User: The target is large ribosomal subunit protein bL21 from Beijerinckia indica subsp. indica: MFAVIKTGGKQYSVAADDIITVMTLQGEPGDAVTFDSVLMLAGEGEPKIGAPFIAGATVSGEIVEQTRGPKVISFKKRRRQNSKRKRGHRQDLTLVKITGINA

The starting binder is a nanobody: QVQLVESGGGLVQPGGSLRLSCVDSRSIDDVILANWYRQAPGKERELVAALLPSGRTLYADSVKGRFTISRDNAKNTVYLQMRDLKPEDTAVYYCNLWYYSEPDRGPWGQGTQVTVSS

Predicted complex (target, then binder):
């Protein structure tokens, strides 16, 4: 059984026990997360394809690690901010283990 | 403008083989789900095969063991290899590609006709 989910503006094809790297999520390693933007479910029987999402479908995961991607250098992209700046323009990423696909 | 073109359909006898091709003008490197659908006259469109980047596949029960979906990123092409064709496989076949960063389900082509006639 596998699913296609959308999170952080990106689409991922996943099955149970997969580890995916997504745009940062709130939480600590060990915390449960739920993805509710499910575009497709496939496995036993007829596949389901959302329009655009499948109502009531979710994908469960567990945070494995909060991490950072490669440093992104921007020579012109600096803008005035009222909040604390992200350190070094590195993308904060979250590793998530897929624990279940819930139709 | 159509960006995706299916080809390779035709008339074949039962037991025959065909290979369908699906070419997109864009790179398919970021495709997260490649799909083949078919629609027979008077019937609803059905998903025939799907391919994920991991290599995982899905086939409709009616074609399992006879059809193989594959992709060649260097040629920007997705294939559907059809073997042991049956009259029930007669339909227009459509390719549909889902991209990692796109909000849409991707483009639809005009389809390619497959006719299996004894």
């Amino acid at each position: 059984m596998f699913a296609v989910i959308k999170t952080g503006g990106k689409q991922y094809s996943v099955a149970a026990d997969d580890i995916i790297t997504v745009m940062t999520l709130q939480g600590e390693p060990g915390d449960a997360v739920t993805f509710d933007s499910v575009l497709m479910l496939a496995g036993e029987g007829e596949p389901k394809i959302g329009a655009p999402f499948i109502a009531g479908a979710t994908v469960s995961g567990e945070i494995v690690e909060q991490t950072r991607g490669p440093k992104v250098i921007s020579f012109k992209k600096r803008r005035r901010q009222n909040s604390k700046r992200k350190r070094g323009h590195r993308q904060d990423l979250t590793l998530v283990k897929i624990t279940g696909i819930n139709a | 403008q159509v960006q995706l073109v299916e080809s390779g359909g035709g008339l074949v006898q039962p037991g025959g083989s065909l290979r369908l091709s699906c070419v997109d003008s864009r790179s398919i490197d970021d495709v997260i789900l490649a799909n083949w659908y078919r629609q027979a006259p008077g019937k609803e469109r059905e998903l025939v095969a799907a391919l994920l980047p991991s290599g995982r596949t899905l086939y409709a029960d009616s074609v399992k063991g006879r059809f193989t979906i594959s992709r060649d990123n260097a040629k920007n092409t997705v294939y559907l290899q059809m073997r042991d064709l049956k009259p029930e496989d007669t339909a227009v076949y459509y390719c549909n590609l889902w991209y990692y960063s796109e909000p849409d389900r991707g483009p639809w082509g005009q389809g390619t006709q497959v006719t299996v006639s004894s």

Numbering each chain sequentially, where do they meet?

Model: The binder's CDR3 hydrogen-bonds along the target's strand at Q11, while hydrophobic CDR1 and CDR2 residues cover target F2, V4 and M40. Structures and binding effects here are all computed, so they are plausible estimates rather than measurements.

User: Binder R56, in CDR2, grazes target A15. Is the predicted effect of R56H enhancing, neutral or detrimental?

Model: Detrimental in the prediction, with no reliable placement of the binder. So faint an original contact doesn't explain the loss.

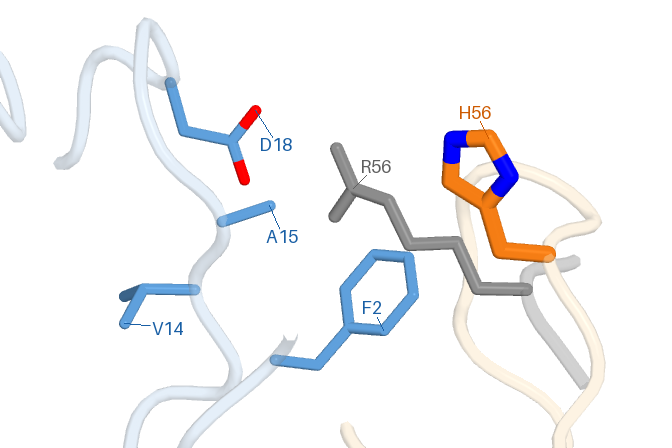
R56H near target F2, V14, A15 and D18, with the old side chain gray, the new one orange and target residues blue. Each close-up shows one of several predicted models, with close polar atoms joined by dashes; only those that persist from model to model count as bonds in the text.

User: Binder I32 touches target V4 and Q11, W98 covers target V4 and M40, and Y100 lies against target K10 and Y12, pairing backbones with Q11. Is I32P with W98F and Y100W predicted to strengthen or weaken binding?

Model: It is predicted to weaken it, and the docking becomes uncertain. Proline may restrict CDR1, or the resized rings may fit poorly, but no single swap can be blamed.

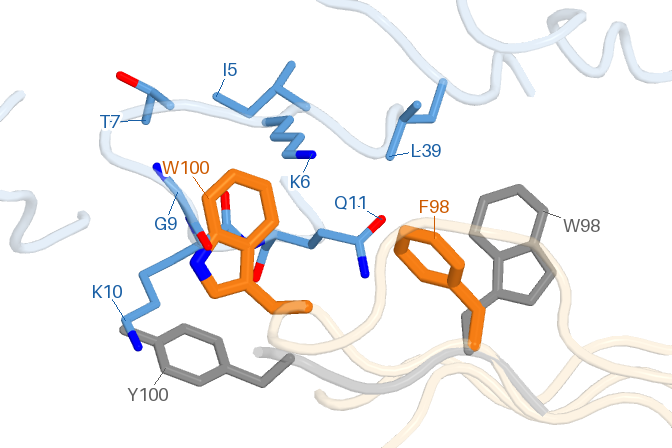
Y100W and W98F overlaid on the parent pose, near target K6, K10, Q11 and L39.

User: Next come R56D, S101Y and E102R. In CDR3, S101 brushes target G9 and K10, and E102 makes a backbone hydrogen bond to target Q11. How does modelled binding shift, if at all?

Model: Modelled binding hardly shifts, though the binder moves. None of the new residues holds a contact, while binder P53, W98 and P103 reach target E65, T21 and K10, respectively. Those contacts may offset what is lost.

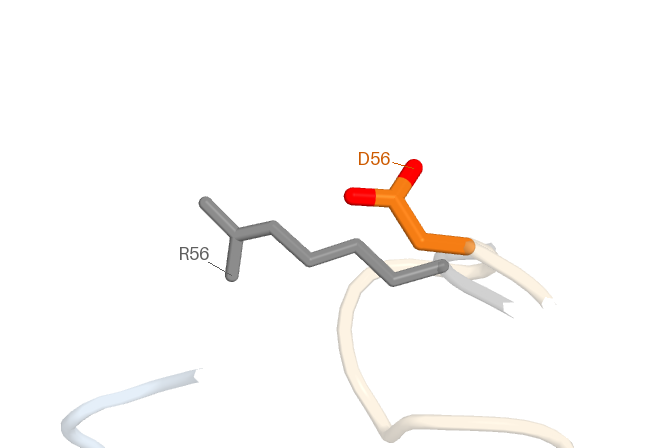
R56D with the old binder overlaid on the new pose, and no target residue close enough to draw.

User: Binder L52 rests against target F2 and S13, and R105 hydrogen-bonds to the backbone of target G50 and P52. With L52Y, R56N and R105Q, is the binder expected to become less sticky?

Model: Yes, it is predicted to be less sticky, without a clear binding position. Tyrosine may crowd target F2, and glutamine lacks arginine's reach, but their effects are entangled.

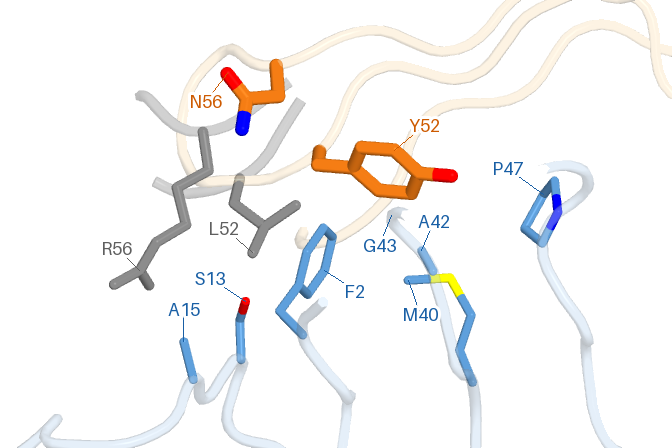
L52Y and R56N near target F2, S13, A15 and M40.

User: How would you classify the predicted effect of I32D, at the CDR1 residue touching target V4 and Q11?

Model: Detrimental to predicted affinity, and no dependable complex emerges. Aspartate probably pays to shed water beside the nonpolar target V4, with no opposite charge to compensate.

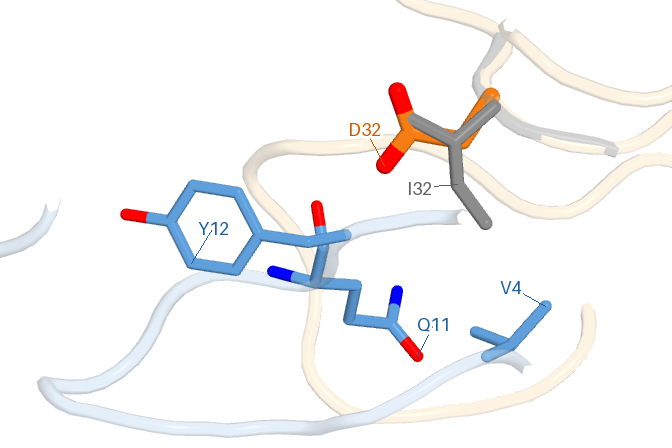
I32D overlaid on the parent pose, near target V4, Q11 and Y12.

User: Should L52Y alone, beside target F2 and S13, strengthen or weaken modelled binding?

Model: It is predicted to weaken it, leaving the binder's position unresolved. This swap is therefore enough for a loss, plausibly because a rigid ring doesn't fit where leucine does.

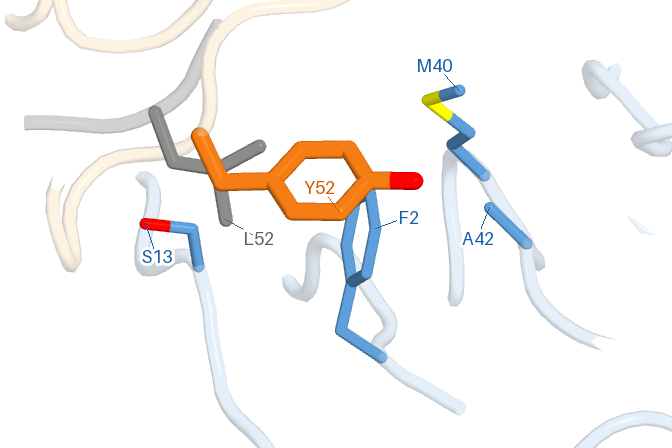
L52Y overlaid on the parent pose, near target F2, S13, M40 and A42.

User: W98E, Y100W and R105N alter CDR3 residues that meet target V4 and M40, the Q11 strand, and the G50 loop. Does computed binding shift?

Model: Computed binding stays about level, in a different arrangement. Binder E98 hydrogen-bonds to target T21, W100 nestles against target T67 through P70 and L93, and N105 has no lasting partner. Another surface seems to compensate, so this doesn't show that the original site tolerates these swaps.

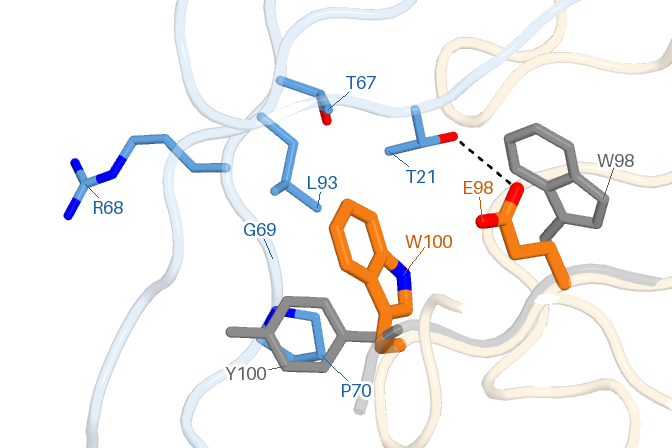
Y100W and W98E with the old binder overlaid on the new pose, near target T21, R68, P70 and L93.

User: Binder L33, in CDR1, leans on target M40. Is L33F expected to make the binder less sticky?

Model: Yes, less sticky in the prediction, with no convincing docking. Both side chains are hydrophobic, so the ring's size or shape is the likely problem.

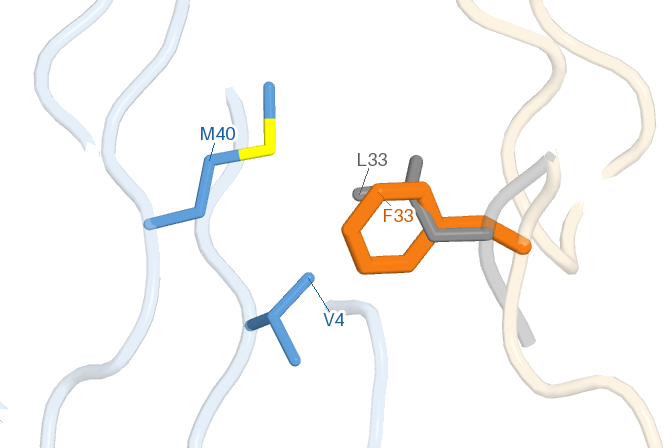
L33F overlaid on the parent pose, near target V4 and M40.

User: I32V, Y100F and S101G trim residues facing target V4 and the stretch from G9 to Y12. Is the predicted effect enhancing, neutral or detrimental?

Model: Detrimental, as modelled, and the contacts can't be trusted. Losing the tyrosine hydroxyl or loosening CDR3 with glycine could matter, but nothing separates the swaps.

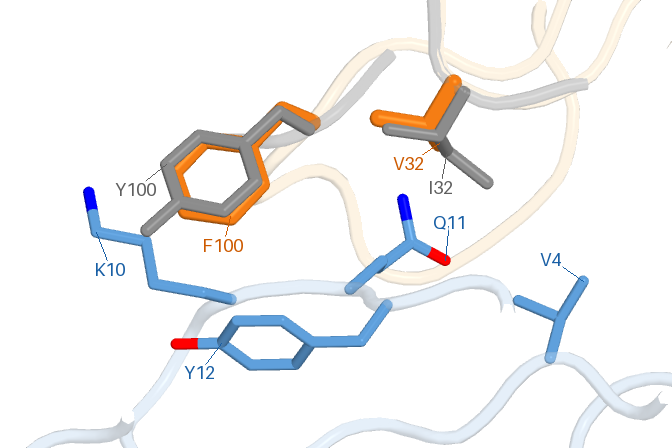
Y100F and I32V overlaid on the parent pose, near target V4, K10, Q11 and Y12.

User: Is R56Q, replacing the arginine that skims target A15, predicted to strengthen or weaken binding?

Model: Neither; predicted binding stays about the same. The binder relocates, leaving Q56 unengaged and bringing its L33, L52 and P53 to target L95, V64 and E65, respectively. The arginine may help favor the original placement.

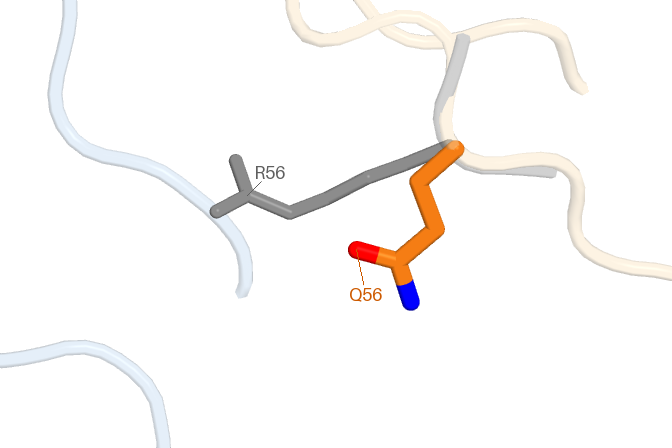
R56Q with the old binder overlaid on the new pose, and no target residue within drawing range.

User: L52F, W98I and R105D change the partners of target F2, M40 and G50, among others. Which way does modelled binding shift, if any?

Model: Modelled binding shifts downward, and the binder finds no definite position. Phenylalanine may crowd as tyrosine seems to, isoleucine covers less than tryptophan, and aspartate can't donate hydrogen bonds to backbone carbonyls. Any could contribute.

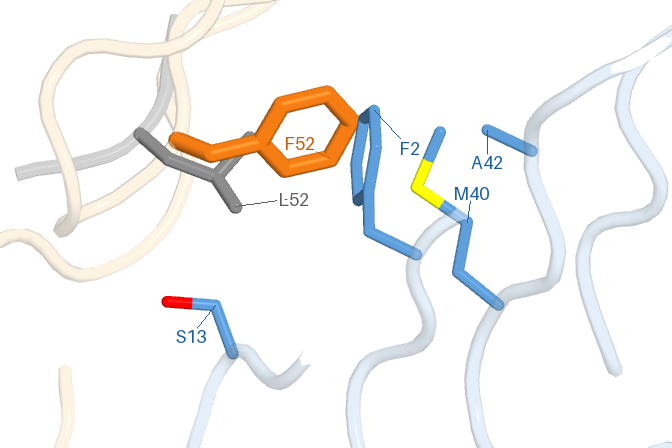
L52F overlaid on the parent pose, near target F2, S13, M40 and A42.

User: Binder Y99 makes a backbone hydrogen bond to target Q11. Is the binder predicted to become less sticky with Y99I?

Model: No, about equally sticky in the prediction, but repositioned. I99 keeps no regular contact, while binder L52 finds target E65 and W98 finds target T21. A backbone bond doesn't explain this move, so the starting sequence remains the parent without much lesson here.

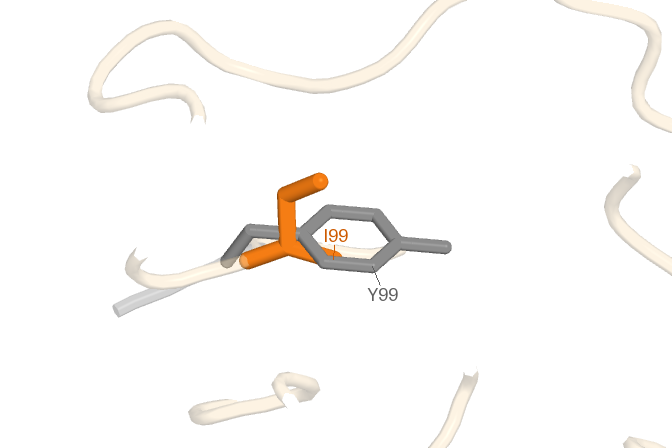
Y99I with the old binder overlaid on the new pose, and no target residue near enough to show.

User: Binder L58, in CDR2, sits against target F2. How would you classify the predicted effect of L58S?

Model: Enhancing for predicted affinity, so this variant becomes the parent sequence. S58 still touches target F2, and the binder resettles, with L33 reaching target V4, L47 reaching target I49 and R56 reaching target F2. The smaller side chain may let its neighbors seat more closely.

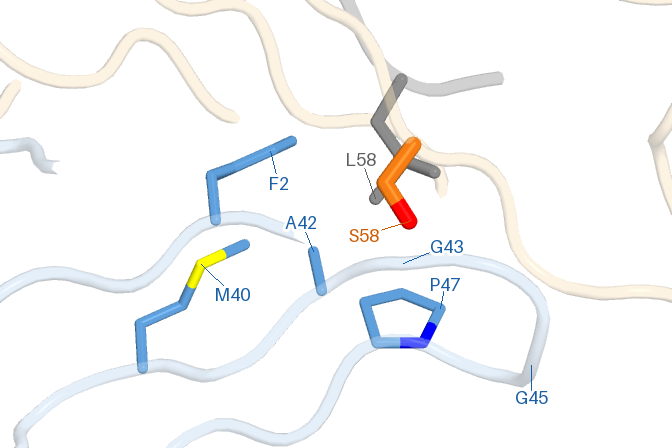
L58S near target F2, M40, A42 and P47.

User: Binder S58 touches target F2, and Y99 and Y100 bond along the target's Q11 strand. Are S58W, Y99H and Y100N together predicted to strengthen or weaken binding?

Model: Neither; predicted binding is similar, and the parent sequence stays. W58 spreads over target F2, A42, G43 and P47, hydrogen-bonding to the G43 backbone. H99 and N100 keep the backbone bonds to target Q11, though N100 lacks the Y12 contact. Binder L33 and A50 gain target F2, but the contacts that came with L58S disappear. Gains and losses seem to cancel.

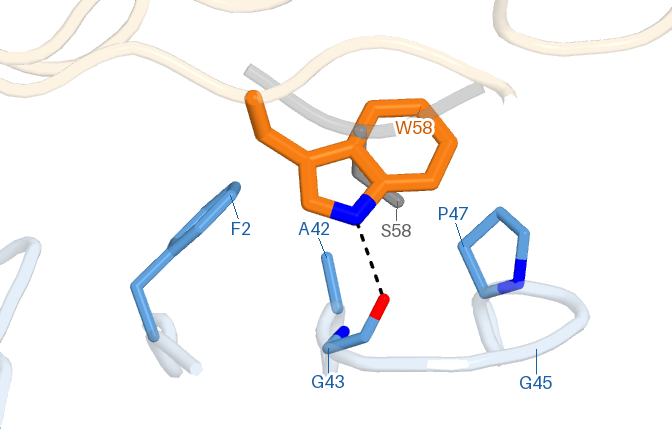
S58W near target F2, A42, G43 and P47.

User: In the parent sequence, I32 touches target V4 and Q11 and has a backbone bond to S13. T57 grazes target F2, and R105 grips the target's G50 and P52. How does computed binding shift with I32P, T57W and R105M?

Model: Computed binding shifts sharply downward, with no credible placement. Proline lacks a backbone NH, tryptophan adds bulk, and methionine can't replace arginine's hydrogen bonds. Their individual shares are unknown.

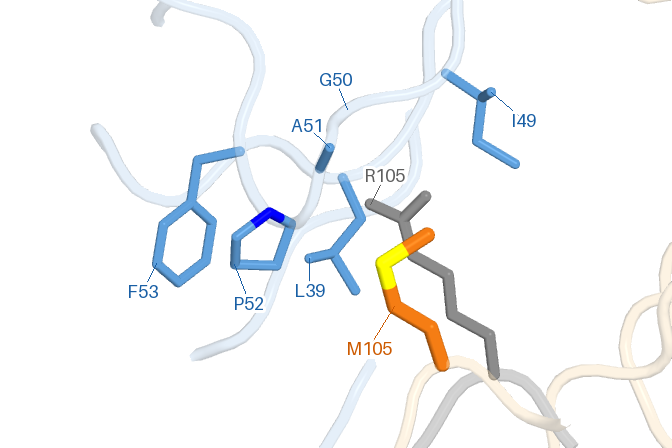
R105M near target L39, I49, G50 and P52.

User: Binder I32 has those same contacts, L52 meets target F2 and S13, and G106, in CDR3, has no consistent partner. With I32V, L52I and G106A, is the binder expected to become less sticky?

Model: No, it is predicted to become much stickier, and all three swaps are kept. V32 retains only target Q11, I52 keeps target F2 and S13, and A106 remains unengaged. Binder S58 gains target P47, while hydrogen bonds from binder K64 to target E44 and from R105 to target P52 vanish. These contacts don't explain so large a gain. The swaps might steady the loops, but none earns separate credit, and I32V also appears in a weaker variant.

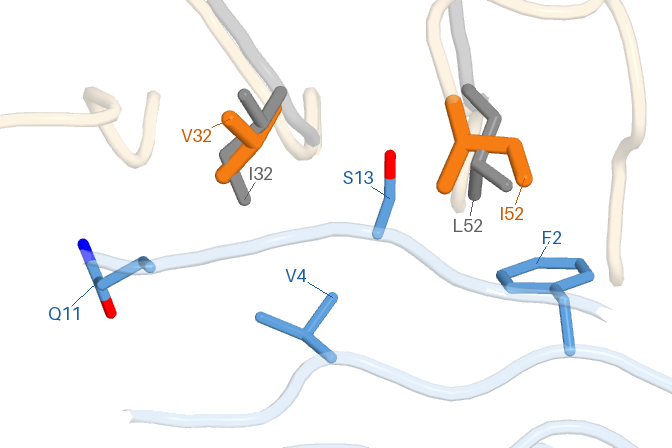
I32V and L52I near target F2, V4, Q11 and S13.

User: Which design comes out best?

Model: The one carrying I32V, L52I, L58S and G106A: QVQLVESGGGLVQPGGSLRLSCVDSRSIDDVVLANWYRQAPGKERELVAALIPSGRTSYADSVKGRFTISRDNAKNTVYLQMRDLKPEDTAVYYCNLWYYSEPDRAPWGQGTQVTVSS

Its predicted binding is far better than the start's, although the modelled interface is only moderately certain.

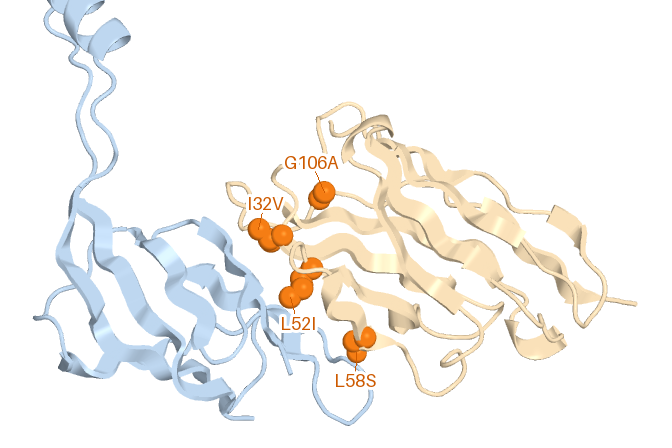
The final complex, with the target pale blue, the binder pale orange and changed side chains as orange spheres.

User: What does this target want from a binder?

Model: The predictions favor backbone hydrogen bonding to the target's Q11 strand, made by binder Y99, Y100 and E102, beside a close-fitting hydrophobic patch. Binder L33 and W98 cover target V4 and M40, with W98 also reaching L39 and I49, and framework L47 meets target P47 and I49.

They favor compact aliphatic side chains at binder positions 32, 33 and 52, and serine over leucine at 58, next to target F2. The best design also keeps R56 against target F2 and A15, and R105 bonded to the target's G50 backbone, though R105 is never swapped alone.

They disfavor aspartate at binder 32, phenylalanine at 33, tyrosine at 52 and histidine at 56. Proline at 32 and phenylalanine at 52 look unpromising too, but appear only in combinations.